# Reshaping a nanobody against a HicA toxin

Our target was a HicA family addiction module toxin from Candidatus Atribacteria bacterium HGW-Atribacteria-1.

Target sequence: MSKYPIISGKRLIKALLKEGYIVYKGRRGKLGKGSHVSMKHPNNNRIITIVPNTSKDITKGLLATIRRQLNLSKEEFIKILSNS

Starting nanobody, with both chains numbered sequentially: QVQLVESGGGLVQAGGSLRLSCAASGNISKHPIAGWYRQTPGSQRELVATIRLRGPSYAGNTNYVDSVKGRFTISGDNAKNTVYLQMSSLKPEDTAVYYCNLYLNILEEIKSYEYWGQGTQVTVSS

A model of the two together, with the target as the first chain:
Amino acid sequence: MSKYPIISGKRLIKALLKEGYIVYKGRRGKLGKGSHVSMKHPNNNRIITIVPNTSKDITKGLLATIRRQLNLSKEEFIKILSNS
Amino acid sequence: QVQLVESGGGLVQAGGSLRLSCAASGNISKHPIAGWYRQTPGSQRELVATIRLRGPSYAGNTNYVDSVKGRFTISGDNAKNTVYLQMSSLKPEDTAVYYCNLYLNILEEIKSYEYWGQGTQVTVSS
């Protein structure tokens, strides 16, 4: 029923931005720069993740980690990713 | 770049209703999550409600803090670039300055911008 799609880090970041998660300055410096992008829920600072800013595909393990950090069910997450 | 202007505040008796408006000066329909926050002197701003004006949200477009569920309704009018907060069954503890908030995401730049209005006072008398 629900398999994680093949998706790059850059496309994952864009899908999360479309869903309304926001980029913020984490411990990695400037917004939208560097090898990783810190993202959070706009209304709950405890819901955060870090996504590799890469054109390479994200492993299923890392996708699952990101999903859990964002407090998303597998179904919700896959729906978000389908809009990349 | 986006300017937000709140209106509709005022003095109202407990049990009464008010409708707040937040008009945005720019096109917000592509990426916005809009929200209402409130603040009393000496406290941090508290989230009240959010709405997704766009996007593929599976679980619907709105979210509320528990203390206002069933009493407040957030809505949007994308044609007018305006977000509303309908407040009913108002209580004295709802007295605060209410602020409109907007996040704008720029996907190509992987950037997020945050905008705030100047606030509108709501005072609920007993």
């Amino acid at each position: 029923m629900s398999k994680y799609p093949i998706i790059s880090g850059k496309r994952l970041i864009k899908a999360l931005l479309k869903e309304g998660y926001i980029v913020y300055k984490g411990r990695r410096g400037k917004l939208g720069k560097g090898s990783h992008v810190s993202m959070k829920h706009p209304n709950n600072n405890r819901i955060i993740t870090i996504v590799p800013n890469t054109s390479k595909d994200i492993t299923k393990g890392l996708l699952a980690t990101i999903r859990r950090q964002l407090n998303l069910s597998k179904e919700e997450f896959i729906k978000i990713l389908s809009n990349s | 770049q986006v300017q937000l202007v709140e209106s509709g505040g005022g003095l109202v008796q407990a049990g009464g209703s008010l409708r707040l408006s937040c008009a945005a000066s720019g096109n917000i329909s592509k990426h916005p999550i809009a929200g209402w926050y409130r603040q009393t002197p000496g406290s941090q701003r508290e989230l009240v409600a959010t709405i997704r004006l766009r996007g593929p949200s599976y679980a619907g477009n709105t979210n509320y803090v528990d203390s206002v569920k069933g009493r407040f309704t957030i809505s949007g009018d994308n044609a007018k670039n305006t977000v509303y907060l309908q407040m009913s069954s108002l209580k004295p503890e709802d007295t605060a300055v209410y602020y409109c908030n907007l996040y704008l995401n720029i996907l190509e730049e992987i950037k997020s911008y945050e905008y705030w209005g100047q606030g509108t006072q709501v005072t609920v008398s007993s």

Every structure and outcome you'll meet here was computed, and none was measured.

## 1. Tyr103Gly and Ile106Tyr

With Tyr103Gly and Ile106Tyr, both in CDR3, predicted affinity trailed far behind the starting design's. Tyr103 had rested on the target's Ile22 and Pro42 and hydrogen-bonded to the Pro42 backbone, while Ile106 only grazed Leu17. The variant had no reliable pose, so either the lost ring or the added one could have been responsible.

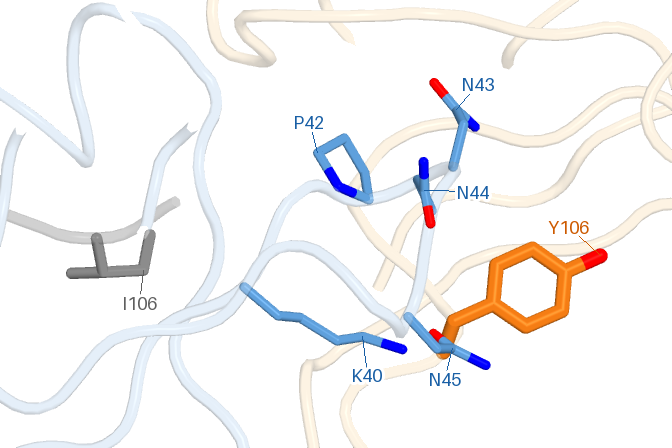
Ile106Tyr laid onto the earlier pose near target Lys40, Pro42 and Asn43, with the old side chain gray, the new one orange and target residues blue. Throughout, dashed lines are the polar contacts of just the one model drawn; a bond that most other predictions lack is treated as absent in the text.

## 2. Ser57Val and Ile110Leu

Adding Ser57Val and Ile110Leu tightened predicted binding, and this became the current lead. In CDR2, serine had hardly reached the target. Valine packed against its Glu19, Glu76, Lys79 and Ile80, and the backbones of binder residues 57 and 58 now hydrogen-bonded to Glu19. Remember that even charged side chains have hydrocarbon stems for a valine to lean on. In CDR3, Leu110 kept target Ile13 and traded Val37 for Lys14. CDR2 changed more, but we couldn't divide the credit.

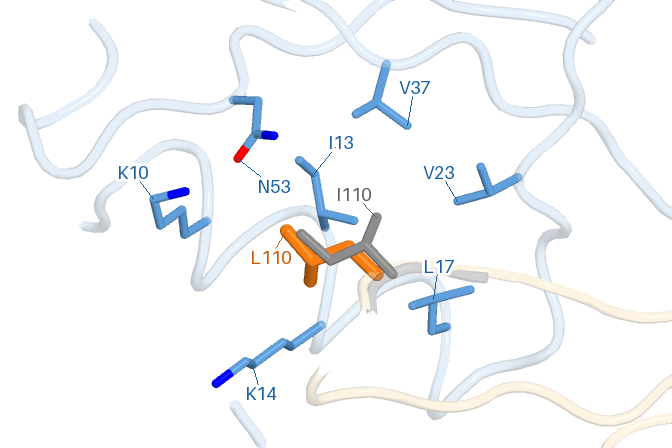
Ile110Leu beside target Ile13, Lys14 and Val37.

## 3. Gly55Leu and Pro56Arg

Carrying Gly55Leu and Pro56Arg, the modelled complex appeared less stable than the current lead. Leu55 found no lasting partner. Pro56 had packed on target Glu19, Lys79 and Asn83, with a backbone hydrogen bond to Lys79, whereas arginine lay against Lys18 and Asn83. Trading a rigid ring for a flexible positive chain among lysines may have unsettled CDR2.

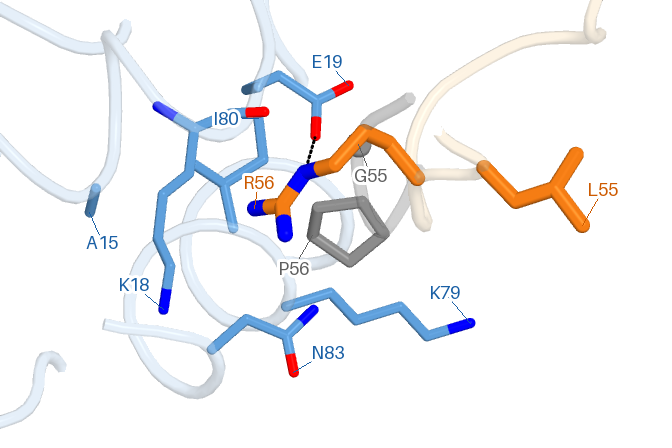
Pro56Arg and Gly55Leu near target Lys18, Glu19, Lys79 and Asn83.

## 4. Thr50Ala and Gly55Ala

Predicted binding after Thr50Ala and Gly55Ala was stronger, so both swaps joined the current lead. Ala50 gave up threonine's hydrogen bond to target Asn43 but still packed there, and the framework's Tyr37 and Leu47 regained their contacts with that asparagine. Ala55 settled on target Glu19, which glycine had only brushed. Some other CDR2 contacts went, but small methyl groups seemed to fit these spots.

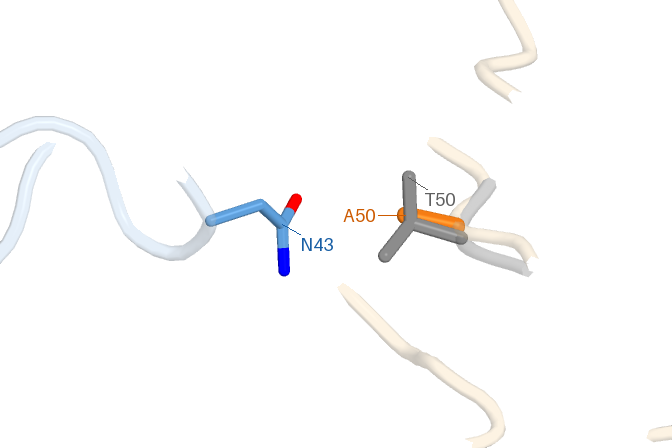
Thr50Ala beside target Asn43.

## 5. Tyr58Arg and Asn105Trp

Introducing Tyr58Arg and Asn105Trp sharply lowered predicted binding, leaving no trustworthy pose. Tyr58 had packed on target Glu19 and Ile80. Asn105, in CDR3, had packed on target Leu17 and hydrogen-bonded to the backbone of Leu17 and Tyr21. A bulky tryptophan could hardly copy what that compact amide did.

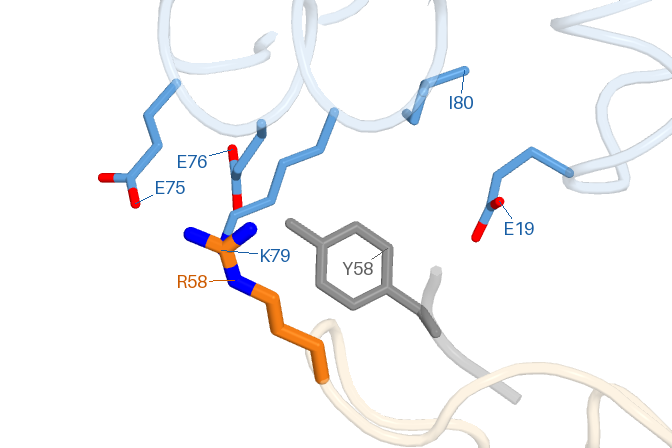
Tyr58Arg laid onto the earlier pose near target Glu19, Glu76 and Ile80.

## 6. Asn105Trp and Leu107Gln

The Asn105Trp and Leu107Gln variant was a far worse predicted binder than the current lead, again without a dependable pose. Leu107 had covered target Leu17 and Lys18, a job less suited to polar glutamine. Still, tryptophan was common to this round and the previous one, making it our likelier suspect.

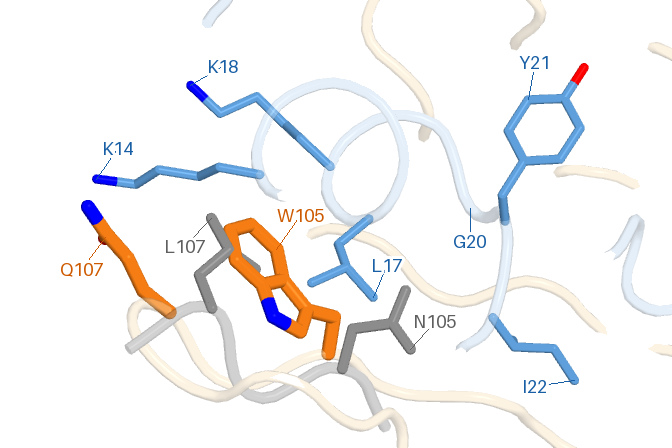
Asn105Trp and Leu107Gln near target Leu17, Lys18 and Tyr21.

## 7. Tyr103Ile and Ser112His

The computed affinity with Tyr103Ile and Ser112His fell far short of the current lead's. Isoleucine scarcely reached target Ile22 and Pro42. Ser112, in CDR3, had packed on target Ile22 and Val23 and hydrogen-bonded to the Val23 backbone, and histidine kept only Ile22. The binder's Leu110 also lost its packing, suggesting the disturbance spread along the loop.

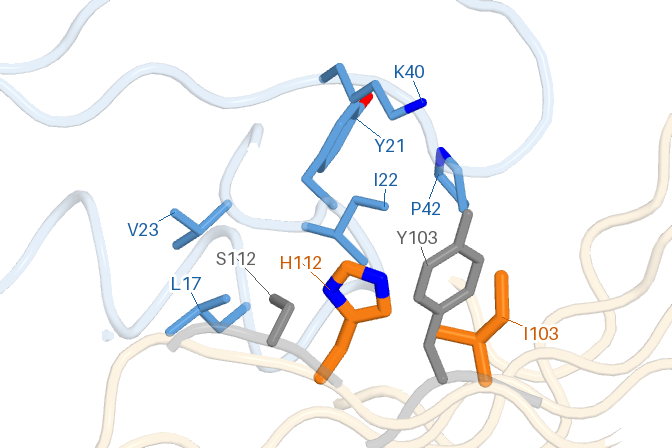
Ser112His and Tyr103Ile near target Ile22, Val23 and Pro42.

## 8. Tyr103Leu and Asn105Thr

Adding Tyr103Leu and Asn105Thr made predicted binding much weaker. Leucine touched target Gly20 and Ile22 but missed Pro42. Threonine stayed on target Leu17, yet both hydrogen bonds to the backbone vanished. Being polar was apparently not enough, since its hydroxyl lacked the reach of asparagine's amide.

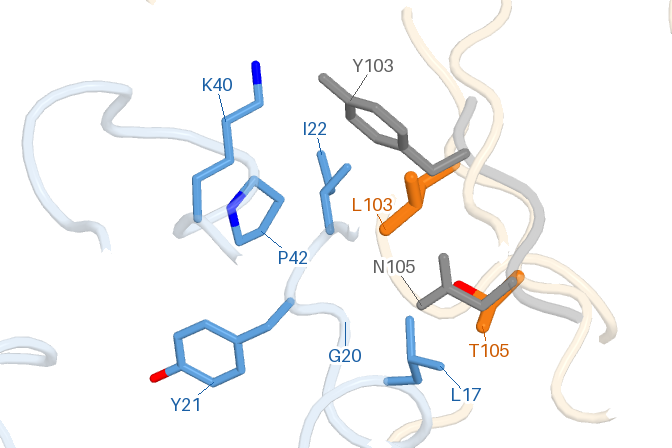
Tyr103Leu and Asn105Thr near target Leu17, Tyr21, Ile22 and Pro42.

## 9. Ala50Ser and Ser112Val

With Ala50Ser and Ser112Val, the modelled complex looked far less stable than the current lead, and its pose was uncertain. Position 50 gained a hydroxyl where alanine had packed on target Asn43. Position 112 lost the hydroxyl that presumably bonded to the target's Val23 backbone, something valine's side chain cannot do.

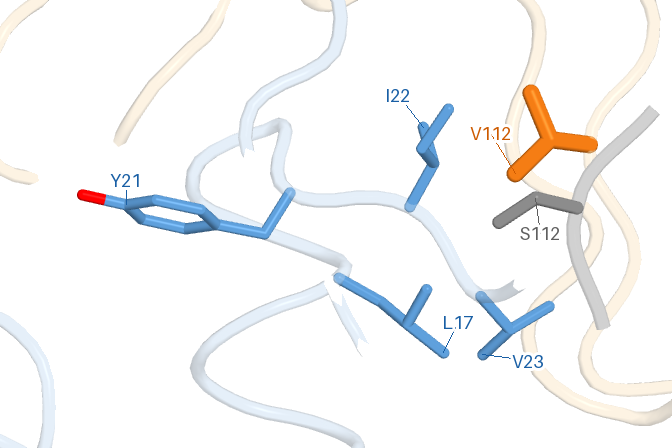
Ser112Val beside target Ile22 and Val23.

## 10. Tyr58Phe and Asn105Asp

Binding after Tyr58Phe and Asn105Asp was predicted to be much weaker. Phe58 kept its backbone bond to target Glu19, though its packing shifted from Ile80 to Leu72 and Glu76. Asp105 stayed on target Leu17 but lost both hydrogen bonds. Aspartate has nearly asparagine's shape but ordinarily cannot donate a hydrogen bond, so we inferred that this site wanted a donor.

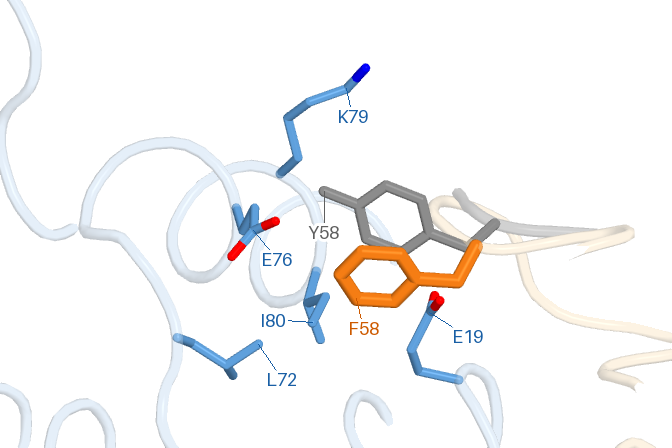
Tyr58Phe among target Glu19, Leu72, Glu76 and Ile80.

## 11. Tyr58Leu and Asn105Thr

Introducing Tyr58Leu and Asn105Thr lowered predicted binding. Leu58 made the same contacts as phenylalanine had, and Thr105 again missed the target's backbone. The drop was milder than in round 8, which had the same threonine, hinting that leucine was better tolerated at position 58 than at 103.

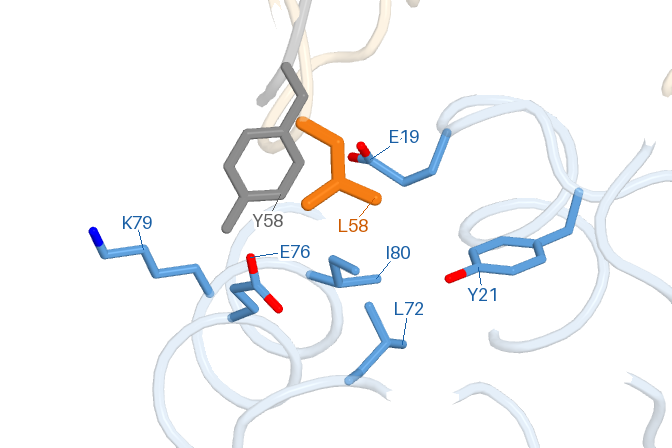
Tyr58Leu among target Glu19, Leu72, Glu76 and Ile80.

## 12. Ala55Ser and Tyr103Ser

The Ala55Ser and Tyr103Ser variant was predicted to bind worse than the current lead. Ser55 kept its packing on target Glu19 and added a hydrogen bond. But Ser103 left target Pro42 and merely skimmed Ile22, and the binder's Tyr37 lost its bond to Asn43. One new hydrogen bond apparently didn't pay for those losses.

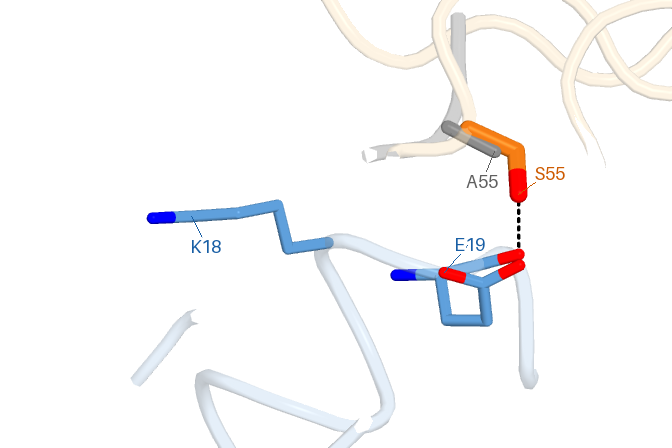
Ala55Ser beside target Lys18 and Glu19.

## 13. Ala50Ser and Ser112Arg

The predicted affinity with Ala50Ser and Ser112Arg lagged far behind the current lead's, with no credible pose. Arginine was probably too large for serine's place against target Ile22 and Val23. As in round 9, though, Ala50Ser came along, so we couldn't clear it of blame.

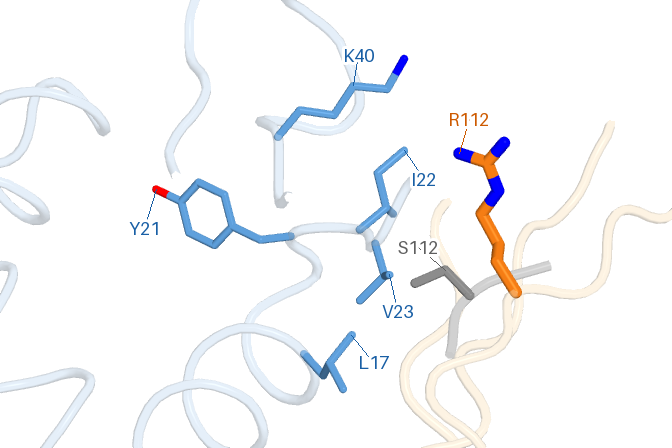
Ser112Arg near target Ile22, Val23 and Lys40.

## 14. Tyr103Phe and Leu110Thr

Adding Tyr103Phe and Leu110Thr left predicted binding about the same, and we kept the current lead. Phenylalanine preserved the packing on target Ile22 and Pro42, suggesting that the ring mattered more than its hydroxyl. Thr110 moved from target Ile13 and Lys14 to Val37. That position seemed forgiving, unless the two swaps offset each other.

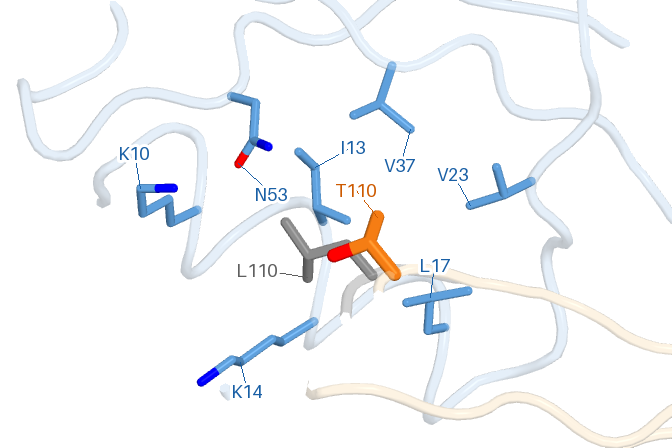
Leu110Thr near target Ile13, Lys14 and Val37.

## 15. Pro56Ser and Ser112Phe

Carrying Pro56Ser and Ser112Phe, the computed complex appeared much less stable than the current lead. Serine kept none of proline's packing on target Lys18, Glu19 and Asn83. Phe112, like histidine earlier, held target Ile22 but lost Val23. The binder's Tyr58, Tyr103 and Leu110 each shed a contact too, so both loops seemed to loosen.

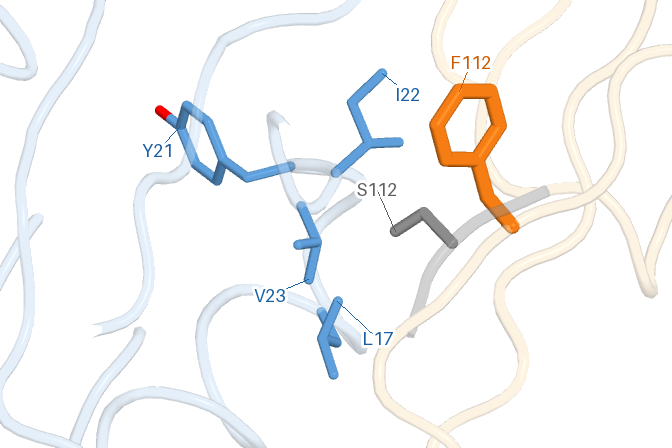
Ser112Phe beside target Ile22 and Val23.

## 16. Leu107Lys and Ser112Glu

Predicted binding after Leu107Lys and Ser112Glu was far weaker, and no convincing pose emerged. Lysine put a positive charge where leucine had lain against the target's own Lys18. Glutamate replaced the small donor at the Val23 backbone with a longer, charged acceptor. Either mismatch might have been enough.

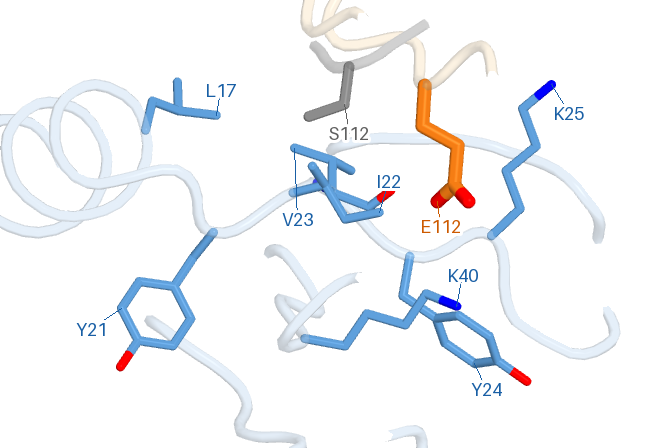
Ser112Glu near target Ile22, Val23 and Lys25.

## 17. Asn105Leu and Leu107Arg

Introducing Asn105Leu and Leu107Arg cut predicted binding steeply, again leaving the pose unresolved. Leucine was about asparagine's size, but its side chain couldn't hydrogen-bond to the backbone of target Leu17 and Tyr21. Arginine, meanwhile, brought charge to the spot beside target Lys18.

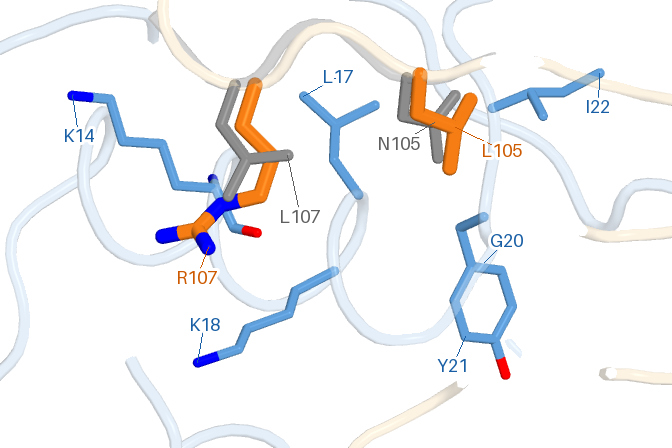
Asn105Leu and Leu107Arg near target Leu17, Lys18 and Tyr21.

## 18. Tyr103Val and Leu107Arg

The Tyr103Val and Leu107Arg variant was a worse predicted binder than the current lead. Valine kept target Ile22 but lost Pro42. Arg107 packed on target Lys14, Leu17 and Lys18 and hydrogen-bonded to the backbone of Lys14 and Ser84, though its charge sat close to Lys18. Since arginine could be accommodated here, round 17's larger drop probably owed much to losing Asn105.

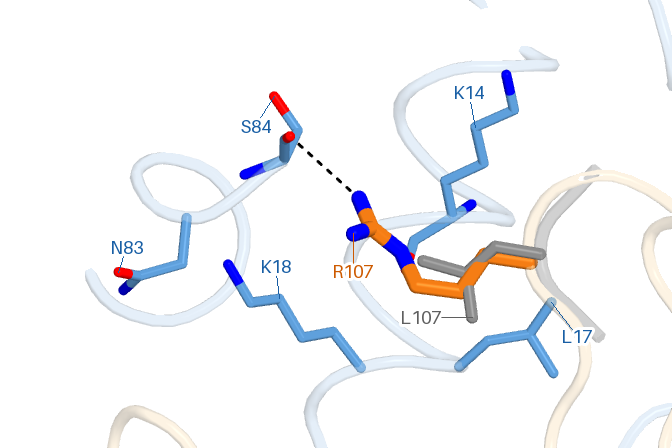
Leu107Arg among target Lys14, Leu17, Lys18 and Ser84.

## 19. Ile33Val and Arg52Val

The predicted affinity with Ile33Val and Arg52Val exceeded the current lead's, and both swaps were kept. In CDR1, Val33 packed on target Gly20 and Pro42 just as isoleucine had. In CDR2, Val52 gave up a salt bridge to target Glu19 and made only glancing contact. The contacts didn't explain the gain, but that salt bridge was apparently dispensable.

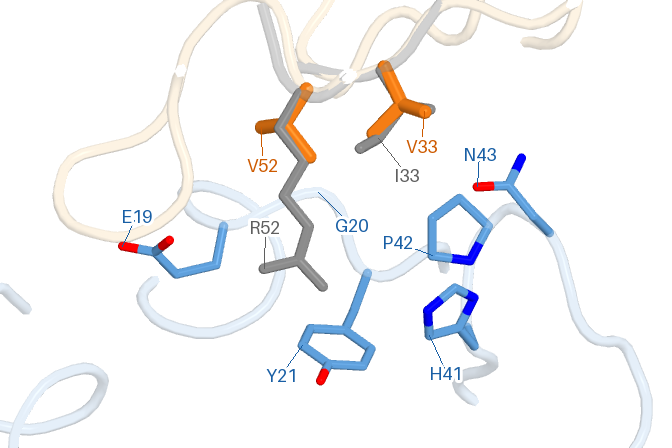
Ile33Val and Arg52Val near target Glu19, Gly20 and Pro42.

## What this target wanted

So the best design carried Ile33Val, Thr50Ala, Arg52Val, Gly55Ala, Ser57Val and Ile110Leu. Its modelled interface was confident, and it was predicted to bind far better than the start.

Final sequence: QVQLVESGGGLVQAGGSLRLSCAASGNISKHPVAGWYRQTPGSQRELVAAIVLRAPVYAGNTNYVDSVKGRFTISGDNAKNTVYLQMSSLKPEDTAVYYCNLYLNILEELKSYEYWGQGTQVTVSS

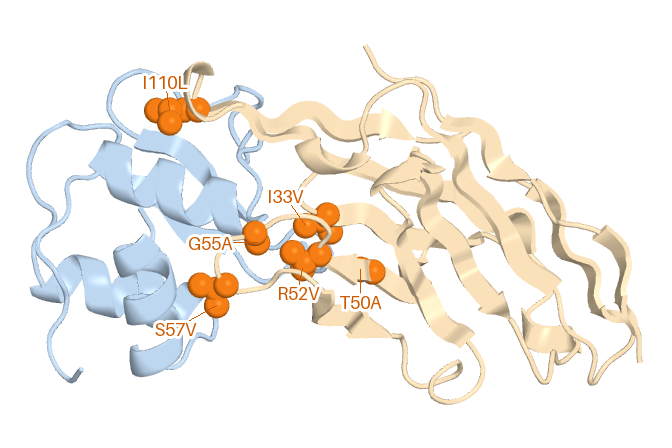
The whole final complex, with the target pale blue, the binder pale orange and side chains that differ from the start as orange spheres.

What should you take away? Swaps always came in pairs, so these lessons are inferences. In CDR3, the predictions favored small side chains that could hydrogen-bond to the target's backbone: Asn105 at Leu17 and Tyr21, and Ser112 at Val23. Every variant that replaced either fared worse. They also favored an aromatic ring at binder position 103, spanning target Ile22 and Pro42, and leucine at 107, over target Leu17 and Lys18. Position 110 looked more accommodating.

In CDR2, they favored compact nonpolar residues, with Ala55, Pro56 and Val57 gathered around target Glu19, the backbone at 57 and 58 bonded to it, and Tyr58 resting on target Ile80. Alanine at 50 and valine at 52 sufficed, while the binder's Val33 covered target Gly20 and Pro42, and its Tyr37 and Leu47 held Asn43.

Finally, the predictions argued against bulk or a lost donor at binder positions 105 and 112, against removing the ring at 103 or the proline at 56, and against positive charge beside the target's lysines.